User: What surface does this nanobody cover on its target, a DUF1491 family protein from Alphaproteobacteria?

Target: MSARLKTEIWVAAMIRRYEAQGVPVMVIAKGDVDGGAVLVKHNRFAAGCRLYAQVRTPEGAAAWMAVAGGDKAGDDARAQEMACDDYIRRERDIDPDVWAIEVEDARGVFTPDGAVVS

Starting binder: QVQLVESGGGLVQAGGSLRLACIASGRFRSLQTMAWFRQAPGKEREFVAAILRLGRSTYYGESVKGRFTISRDNAKNTVYLQMNRLKPEDTAVYFCAAVREYLLDVSVASLYDFWGQGTQVTVSS

Backbone model:
Amino acid sequence: MSARLKTEIWVAAMIRRYEAQGVPVMVIAKGDVDGGAVLVKHNRFAAGCRLYAQVRTPEGAAAWMAVAGGDKAGDDARAQEMACDDYIRRERDIDPDVWAIEVEDARGVFTPDGAVVS
Amino acid sequence: QVQLVESGGGLVQAGGSLRLACIASGRFRSLQTMAWFRQAPGKEREFVAAILRLGRSTYYGESVKGRFTISRDNAKNTVYLQMNRLKPEDTAVYFCAAVREYLLDVSVASLYDFWGQGTQVTVSS
Repeated sequence: MSARLKTEIWVAAMIRRYEAQGVPVMVIAKGDVDGGAVLVKHNRFAAGCRLYAQVRTPEGAAAWMAVAGGDKAGDDARAQEMACDDYIRRERDIDPDVWAIEVEDARGVFTPDGAVVS
Repeated sequence: QVQLVESGGGLVQAGGSLRLACIASGRFRSLQTMAWFRQAPGKEREFVAAILRLGRSTYYGESVKGRFTISRDNAKNTVYLQMNRLKPEDTAVYFCAAVREYLLDVSVASLYDFWGQGTQVTVSS
């Protein structure tokens, strides 16, 4: 079973949902409107920065996996953001159809939709 | 929108080697996880190997670790399975599989969206 929303629709819905909660969300790189994968950059400014990729659990559920930034990039928030941006650049060099979305969330109210795994 | 076609199967004596290829059409570079599975008659499908797009991480089933090598050639839109020191127990239909997402457990066949038709590998004693 692999039916999915078109990526453009999913991204628009995500933007609308978090903007309704007062969390700015922007497209920092547009990918394929139908089936592009999505990377979500969670930017908490001084509190750090983490990048999430879409994953599937063994049970088949959609989830998010931290793939860059965060504690693995050290304690410096700038270094964490640079690691996220570097990952996005490398992924898009391989597949320019990948979307990158930035969530600007100084207060930490954003939670990725679905389970988060490490 | 992605089609996978396997080739390279055949009959080989125990101890021999064989190289399988899986050629993808369509959006090959969007495939995050590609894998080989195999199925012998009367048995459930078994995970053989997987390769991820970024970082080029590889994963192997315990029964093939050290003997099989999975690799990926983006220029040819192809994933290979090099099978060395083949045993009669390796006899099976080998399937190429792919999916656009990262998988927490690459060995779970039901999570793969795209499948080839399979290629027969027969290892004689």

Model: It covers an acidic stretch of helix and loop, a hydrophobic strand surface and a neighboring loop around target Arg56. Numbering is sequential along each chain, with no antibody scheme. All structures and outcomes here are computed, not measured.

User: What does the first step, Arg27→Ala/Tyr102→Trp/Val108→Ile in the binder, do?

Model: It is expected to help, and becomes the current lead. Binder Trp102 keeps tyrosine's packing against target Ala53, Val55 and Met65, but loses the hydrogen bond to Tyr87. Ile108 stays on target Pro58, while Ala27 gives up salt bridges to target Asp32 and Asp97, the latter passing to binder Arg29. The larger ring may suit the hydrophobic patch, though no swap is isolated.

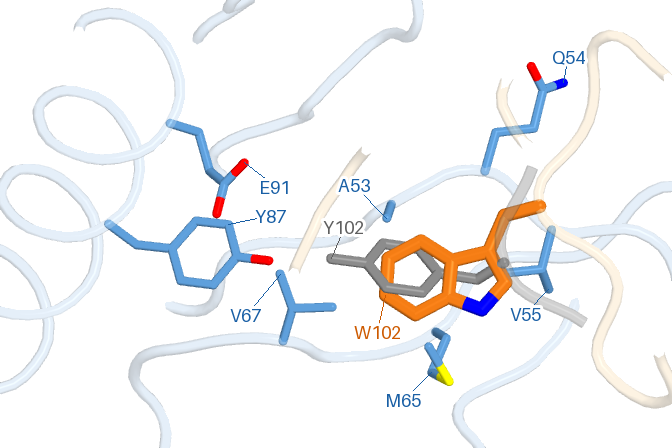
Tyr102→Trp near target Ala53, Val55 and Met65, with the old side chain gray, the new one orange and target residues blue. Here and below, any dashes link polar atoms that lie close in one sampled model; the discussion ignores those that don't recur across predictions.

User: What about Ser30→Gln/Val99→Pro/Asp113→Glu?

Model: This is expected to hurt badly. Binder residue 30 leaves target Gly35 and only grazes Ile94 and Asp95, while binder residues 99 and 113 lose faint contact with target Arg56. Binder Arg29's salt bridge goes too. Proline might distort the base of CDR3, the third binding loop.

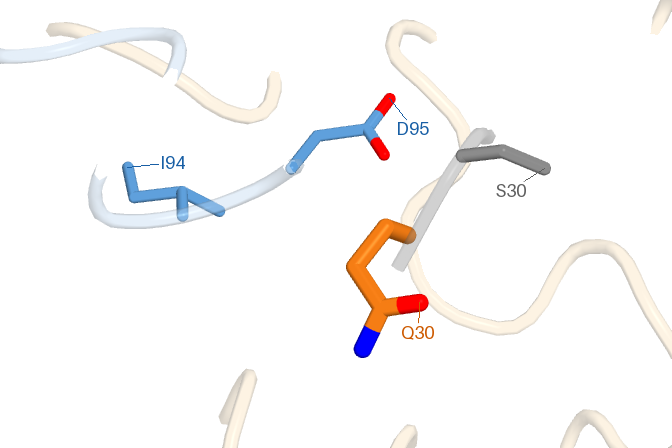
Ser30→Gln near target Ile94 and Asp95, with the old binder laid onto the new pose.

User: And Leu54→Pro/Trp102→Tyr?

Model: The pair is expected to hurt. Binder Leu54 rests against target Tyr87, Glu91 and Val98, whereas proline reaches only Glu91. Tyr102 keeps target Val55 but loses Ala53 and Met65. Both side chains shrink, probably leaving nonpolar surface less well covered.

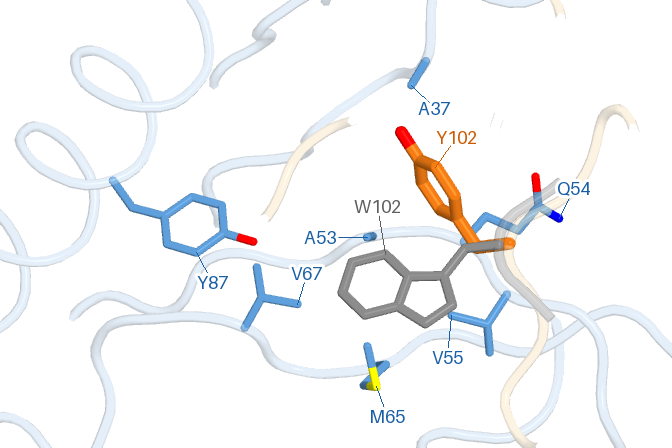
Trp102→Tyr beside target Ala53, Val55 and Met65.

User: How does Ser30→Phe/Arg100→Ser fare?

Model: It is expected to make little difference, so the current lead stays. Binder Phe30 extends from target Gly35 to Asp32 and Asp34, and Ser100 removes a positive charge near target Arg4. Those apparent gains may be offset as binder Leu104 and Asp105 lose target Thr57 and Pro58, respectively.

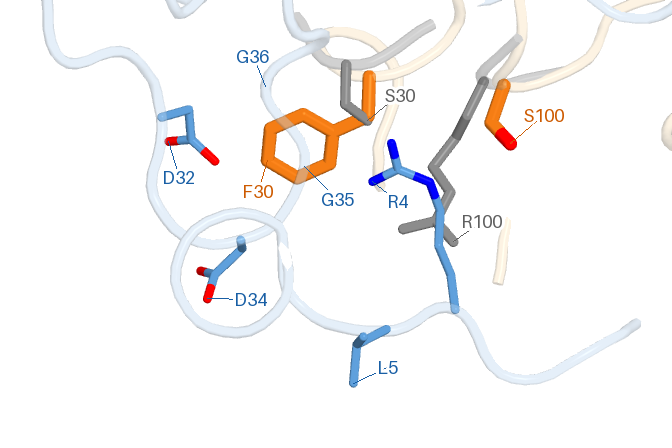
Ser30→Phe/Arg100→Ser with target Arg4, Asp32, Asp34 and Gly35.

User: What happens with Arg53→Tyr/Leu104→Val?

Model: These swaps are expected to hurt. Binder Tyr53 lies against target Ile94 and Asp95 but cannot replace arginine's salt bridges to Asp95 and Asp97. Val104 adds packing against target Arg56 and Pro58. Losing a positive charge beside an acidic patch is a plausible cost, though valine may contribute.

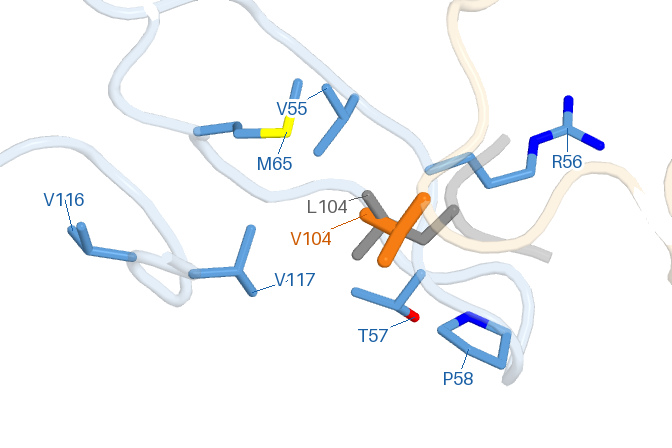
Leu104→Val beside target Val55, Arg56, Thr57 and Pro58.

User: And that valine in another pairing, Leu104→Val/Asp105→Glu?

Model: This too is expected to hurt. Binder Val104 keeps the backbone hydrogen bond to target Arg56 and adds Pro58, which Glu105 touches just as aspartate does. The contacts do not explain the decline.

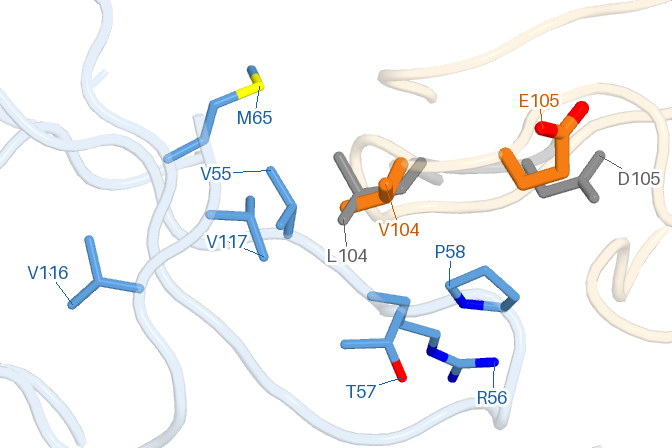
Leu104→Val/Asp105→Glu along target Val55 through Pro58.

User: What comes of Gly55→Tyr/Arg100→Leu/Asp113→Ser?

Model: The combination is expected to hurt. Binder Tyr55 adds packing against target Tyr87 and Glu91, and Leu100 only brushes target Arg4. Meanwhile, target Arg56 loses its light contact with binder residue 113 and its hydrogen bond with binder Leu111, which may outweigh the new packing.

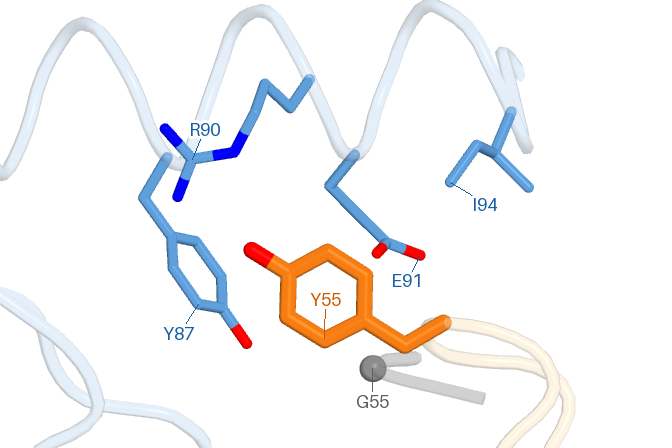
Gly55→Tyr near target Tyr87, Arg90 and Glu91.

User: How about Ser30→Arg/Leu103→Phe/Asp105→Ser?

Model: It is expected to hurt greatly. In the current lead, these binder positions touch target Gly35, Arg56 and Pro58, respectively. The variant cannot be placed reliably on the target, so there are no new contacts to interpret.

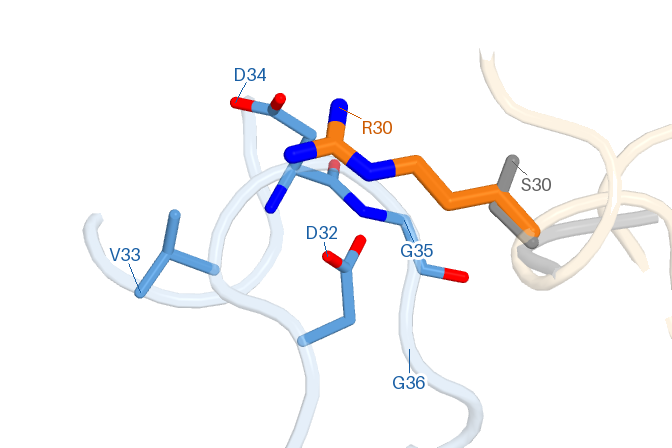
Ser30→Arg near target Asp32 through Gly36, with the variant laid onto the earlier design's pose.

User: What does Arg100→Ser/Ile108→Leu do?

Model: This step is expected to hurt. Binder Ser100 leaves target Arg4, and Leu108 stays on target Pro58. The binder shifts, gaining a salt bridge from its Arg53 to target Glu91 but losing contacts made by its Arg29, Ser30 and Gly55. Relieving the like-charge pairing apparently is not enough, since no variant that replaces Arg100 has come out ahead.

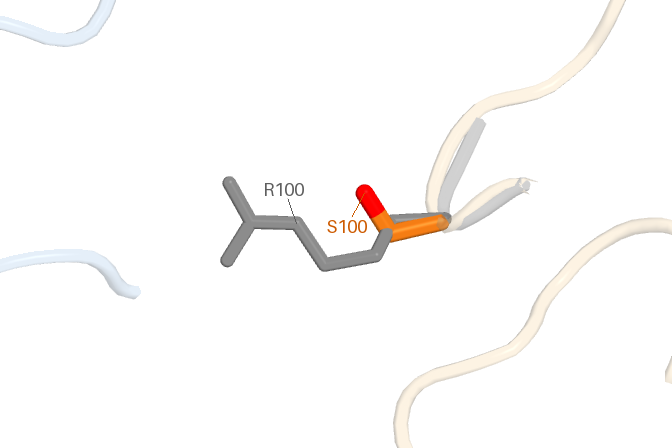
Arg100→Ser, with the old binder laid onto the new pose and no target residue close enough to draw.

User: And Ser57→Thr/Leu104→Ala?

Model: Together they are expected to help, and both enter the current lead. Binder residue 57 has no stable contact either way. Ala104 loses target Val55 but keeps Thr57 and the backbone bond to Arg56. The binder resettles, giving up some contacts while its Gln32 and Arg53 bond to target Glu91. A smaller side chain at 104 may allow this seating, though threonine could act indirectly.

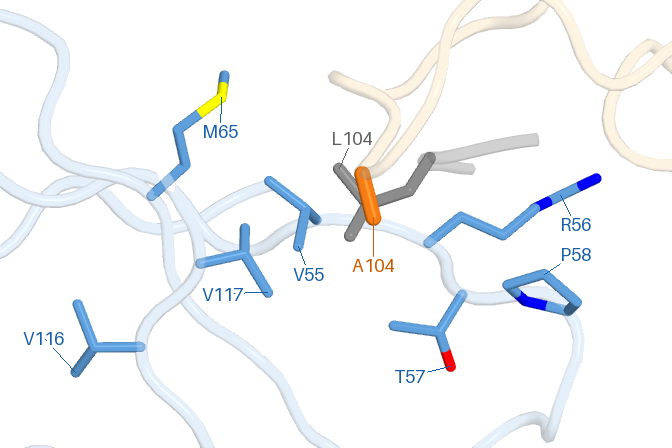
Leu104→Ala beside target Val55, Arg56 and Thr57.

User: What follows from Gln32→Tyr/Leu54→Ile/Leu111→Val?

Model: The trio is expected to hurt severely. Beforehand, binder Gln32 hydrogen-bonds to target Glu91, Leu54 sits on the target helix, and Leu111 holds target Arg56 and Pro58. Afterward, no dependable binding arrangement emerges. Disturbing both sides of the interface at once may be too much.

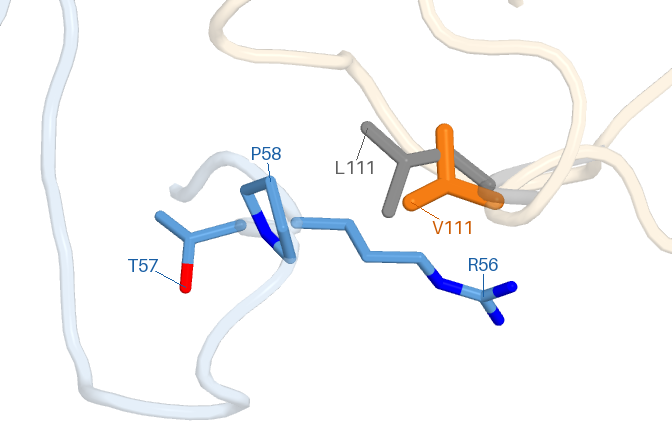
Leu111→Val near target Arg56, Thr57 and Pro58, with the variant laid onto the earlier design's pose.

User: What about Arg53→Ile/Leu111→Thr?

Model: That is expected to hurt a great deal. Binder Ile53 keeps target Ile94 but forfeits the salt bridges to Glu91 and Asp95. Thr111 retains its backbone hydrogen bond to target Arg56 but no longer packs against it. The binder moves, and its Trp102 leaves target Met65. Lost charge pairing is again a likely contributor.

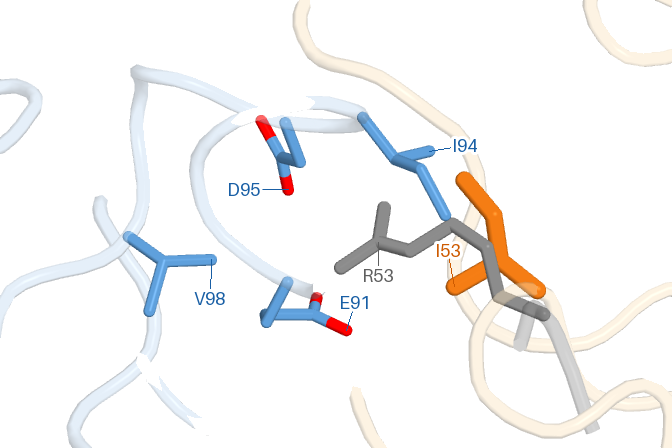
Arg53→Ile among target Glu91, Ile94 and Asp95.

User: How does Leu54→Ile/Trp102→Tyr compare with the current lead?

Model: It is expected to hurt. Binder Ile54 keeps leucine's partners on the target helix. Tyr102 gains target Val67 and a hydrogen bond to Glu91, but loses tryptophan's packing against Leu39, Tyr87 and Glu91. Broad ring coverage may matter more than an extra polar bond, although isoleucine's branching could also play a part.

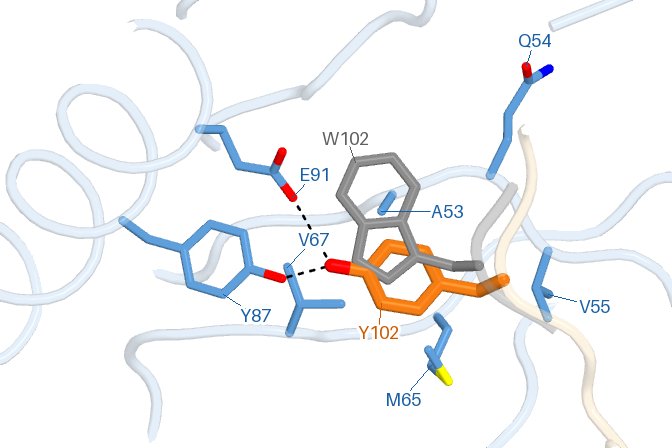
Trp102→Tyr with target Met65, Val67, Tyr87 and Glu91.

User: And Arg29→Leu/Arg53→Lys/Ala104→Met?

Model: These are expected to hurt substantially. Binder Leu29 loses arginine's hold on target Ile94, and Lys53 pairs with target Asp97 instead of Glu91 and Asp95. Met104 adds target Val55, Pro58 and Val117, but the pose changes and binder Trp102 loses target Met65. Lysine may span two acids less readily than arginine's broad tip, and extra packing at 104 again comes without an overall gain.

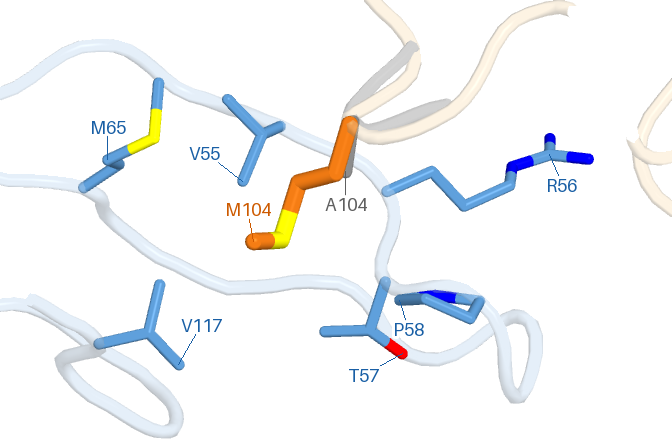
Ala104→Met near target Val55, Pro58 and Val117, with the old binder laid onto the new pose.

User: What is the effect of Phe28→Thr/Glu101→Ser?

Model: The two are expected to help, and join the current lead. Binder residue 28 makes no lasting contact in either form, and Ser101 trades a salt bridge with target Arg56 for glancing contact with Gln54 through Arg56. Binder Arg29's packing moves from target Ile94 to Pro96. These contacts offer no clear reason for the gain.

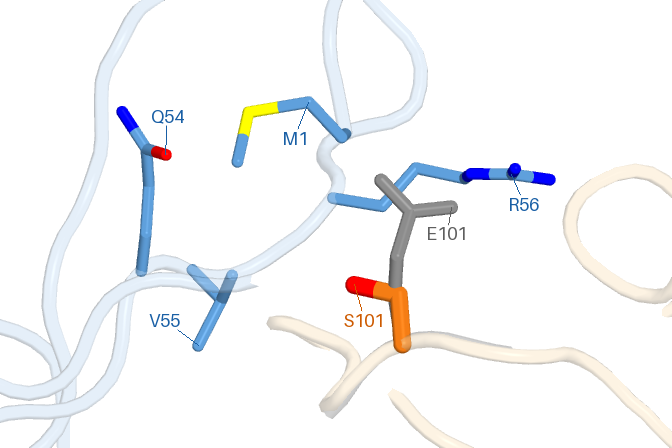
Glu101→Ser beside target Gln54, Val55 and Arg56.

User: What does Leu54→Pro/Trp102→Tyr do in this background?

Model: Here it is expected to hurt sharply. In the current lead, binder Leu54 covers target Tyr87, Arg90 and Glu91, while Trp102 spans the hydrophobic patch and hydrogen-bonds to target Tyr87. The variant has no trustworthy pose, so reduced packing is only an inference from the earlier step with this pair.

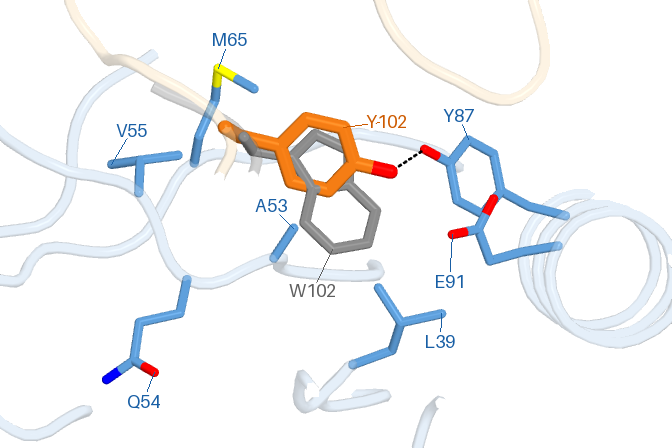
Trp102→Tyr with target Leu39, Ala53, Met65 and Tyr87.

User: And Ala27→Arg/Gln32→Thr/Arg56→Asp?

Model: This set is expected to help, and becomes the current lead. Binder residue 56, previously without a stable partner, now forms a salt bridge with target Arg90. The restored Arg27 makes no persistent contact, and Thr32 drops the hydrogen bond to target Glu91. The charge reversal is a plausible explanation, but is not tested alone.

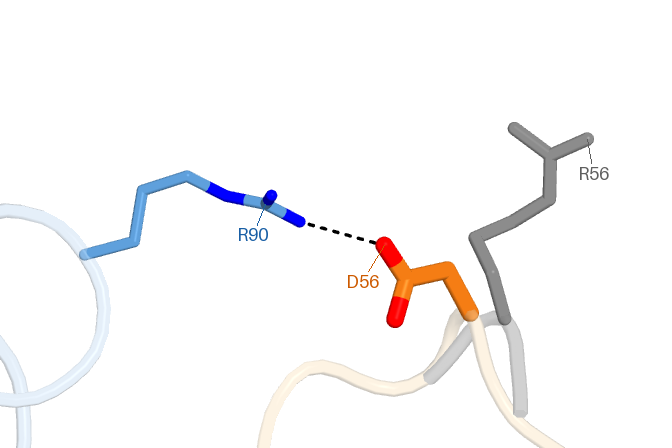
Binder Arg56→Asp beside target Arg90.

User: Which design is best overall?

Model: That last one, which is predicted to be far better than the start. It carries Phe28→Thr/Gln32→Thr/Arg56→Asp/Ser57→Thr/Glu101→Ser/Tyr102→Trp/Leu104→Ala/Val108→Ile.

Final binder: QVQLVESGGGLVQAGGSLRLACIASGRTRSLTTMAWFRQAPGKEREFVAAILRLGDTTYYGESVKGRFTISRDNAKNTVYLQMNRLKPEDTAVYFCAAVRSWLADVSIASLYDFWGQGTQVTVSS

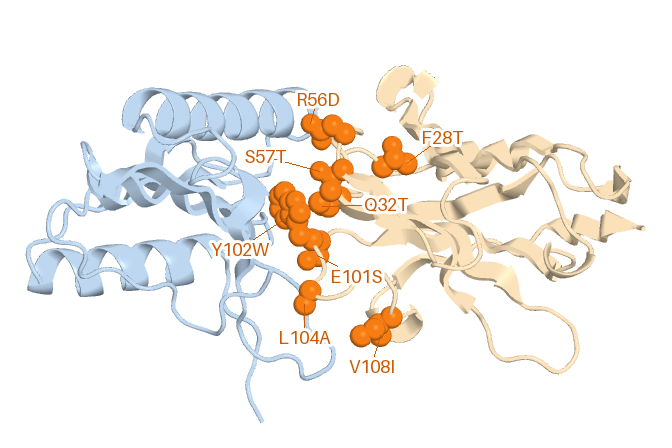
The whole final complex, with the target pale blue, the binder pale orange and side chains that differ from the start as orange spheres.

User: So what does this target want from a binder?

Model: The predictions favor tryptophan at binder position 102 over the hydrophobic patch, and a small alanine at 104, both bonded backbone to backbone with target Arg56. Binder Leu103, Ile108 and Leu111 supply nonpolar packing along that target loop, and Asp113 pairs with its arginine.

Around the helix, they favor leucine at binder position 54 and complementary charges: binder Arg53 against target Glu91 and Asp95, Arg29 against target Asp97, and Asp56 against target Arg90.

They disfavor variants that replace binder Arg53, Leu54 or Leu111, return 102 to tyrosine, or put proline at 99 or valine or methionine at 104. Because the swaps come in groups, these preferences are inferred from combinations, and extra contacts alone do not ensure better predicted binding.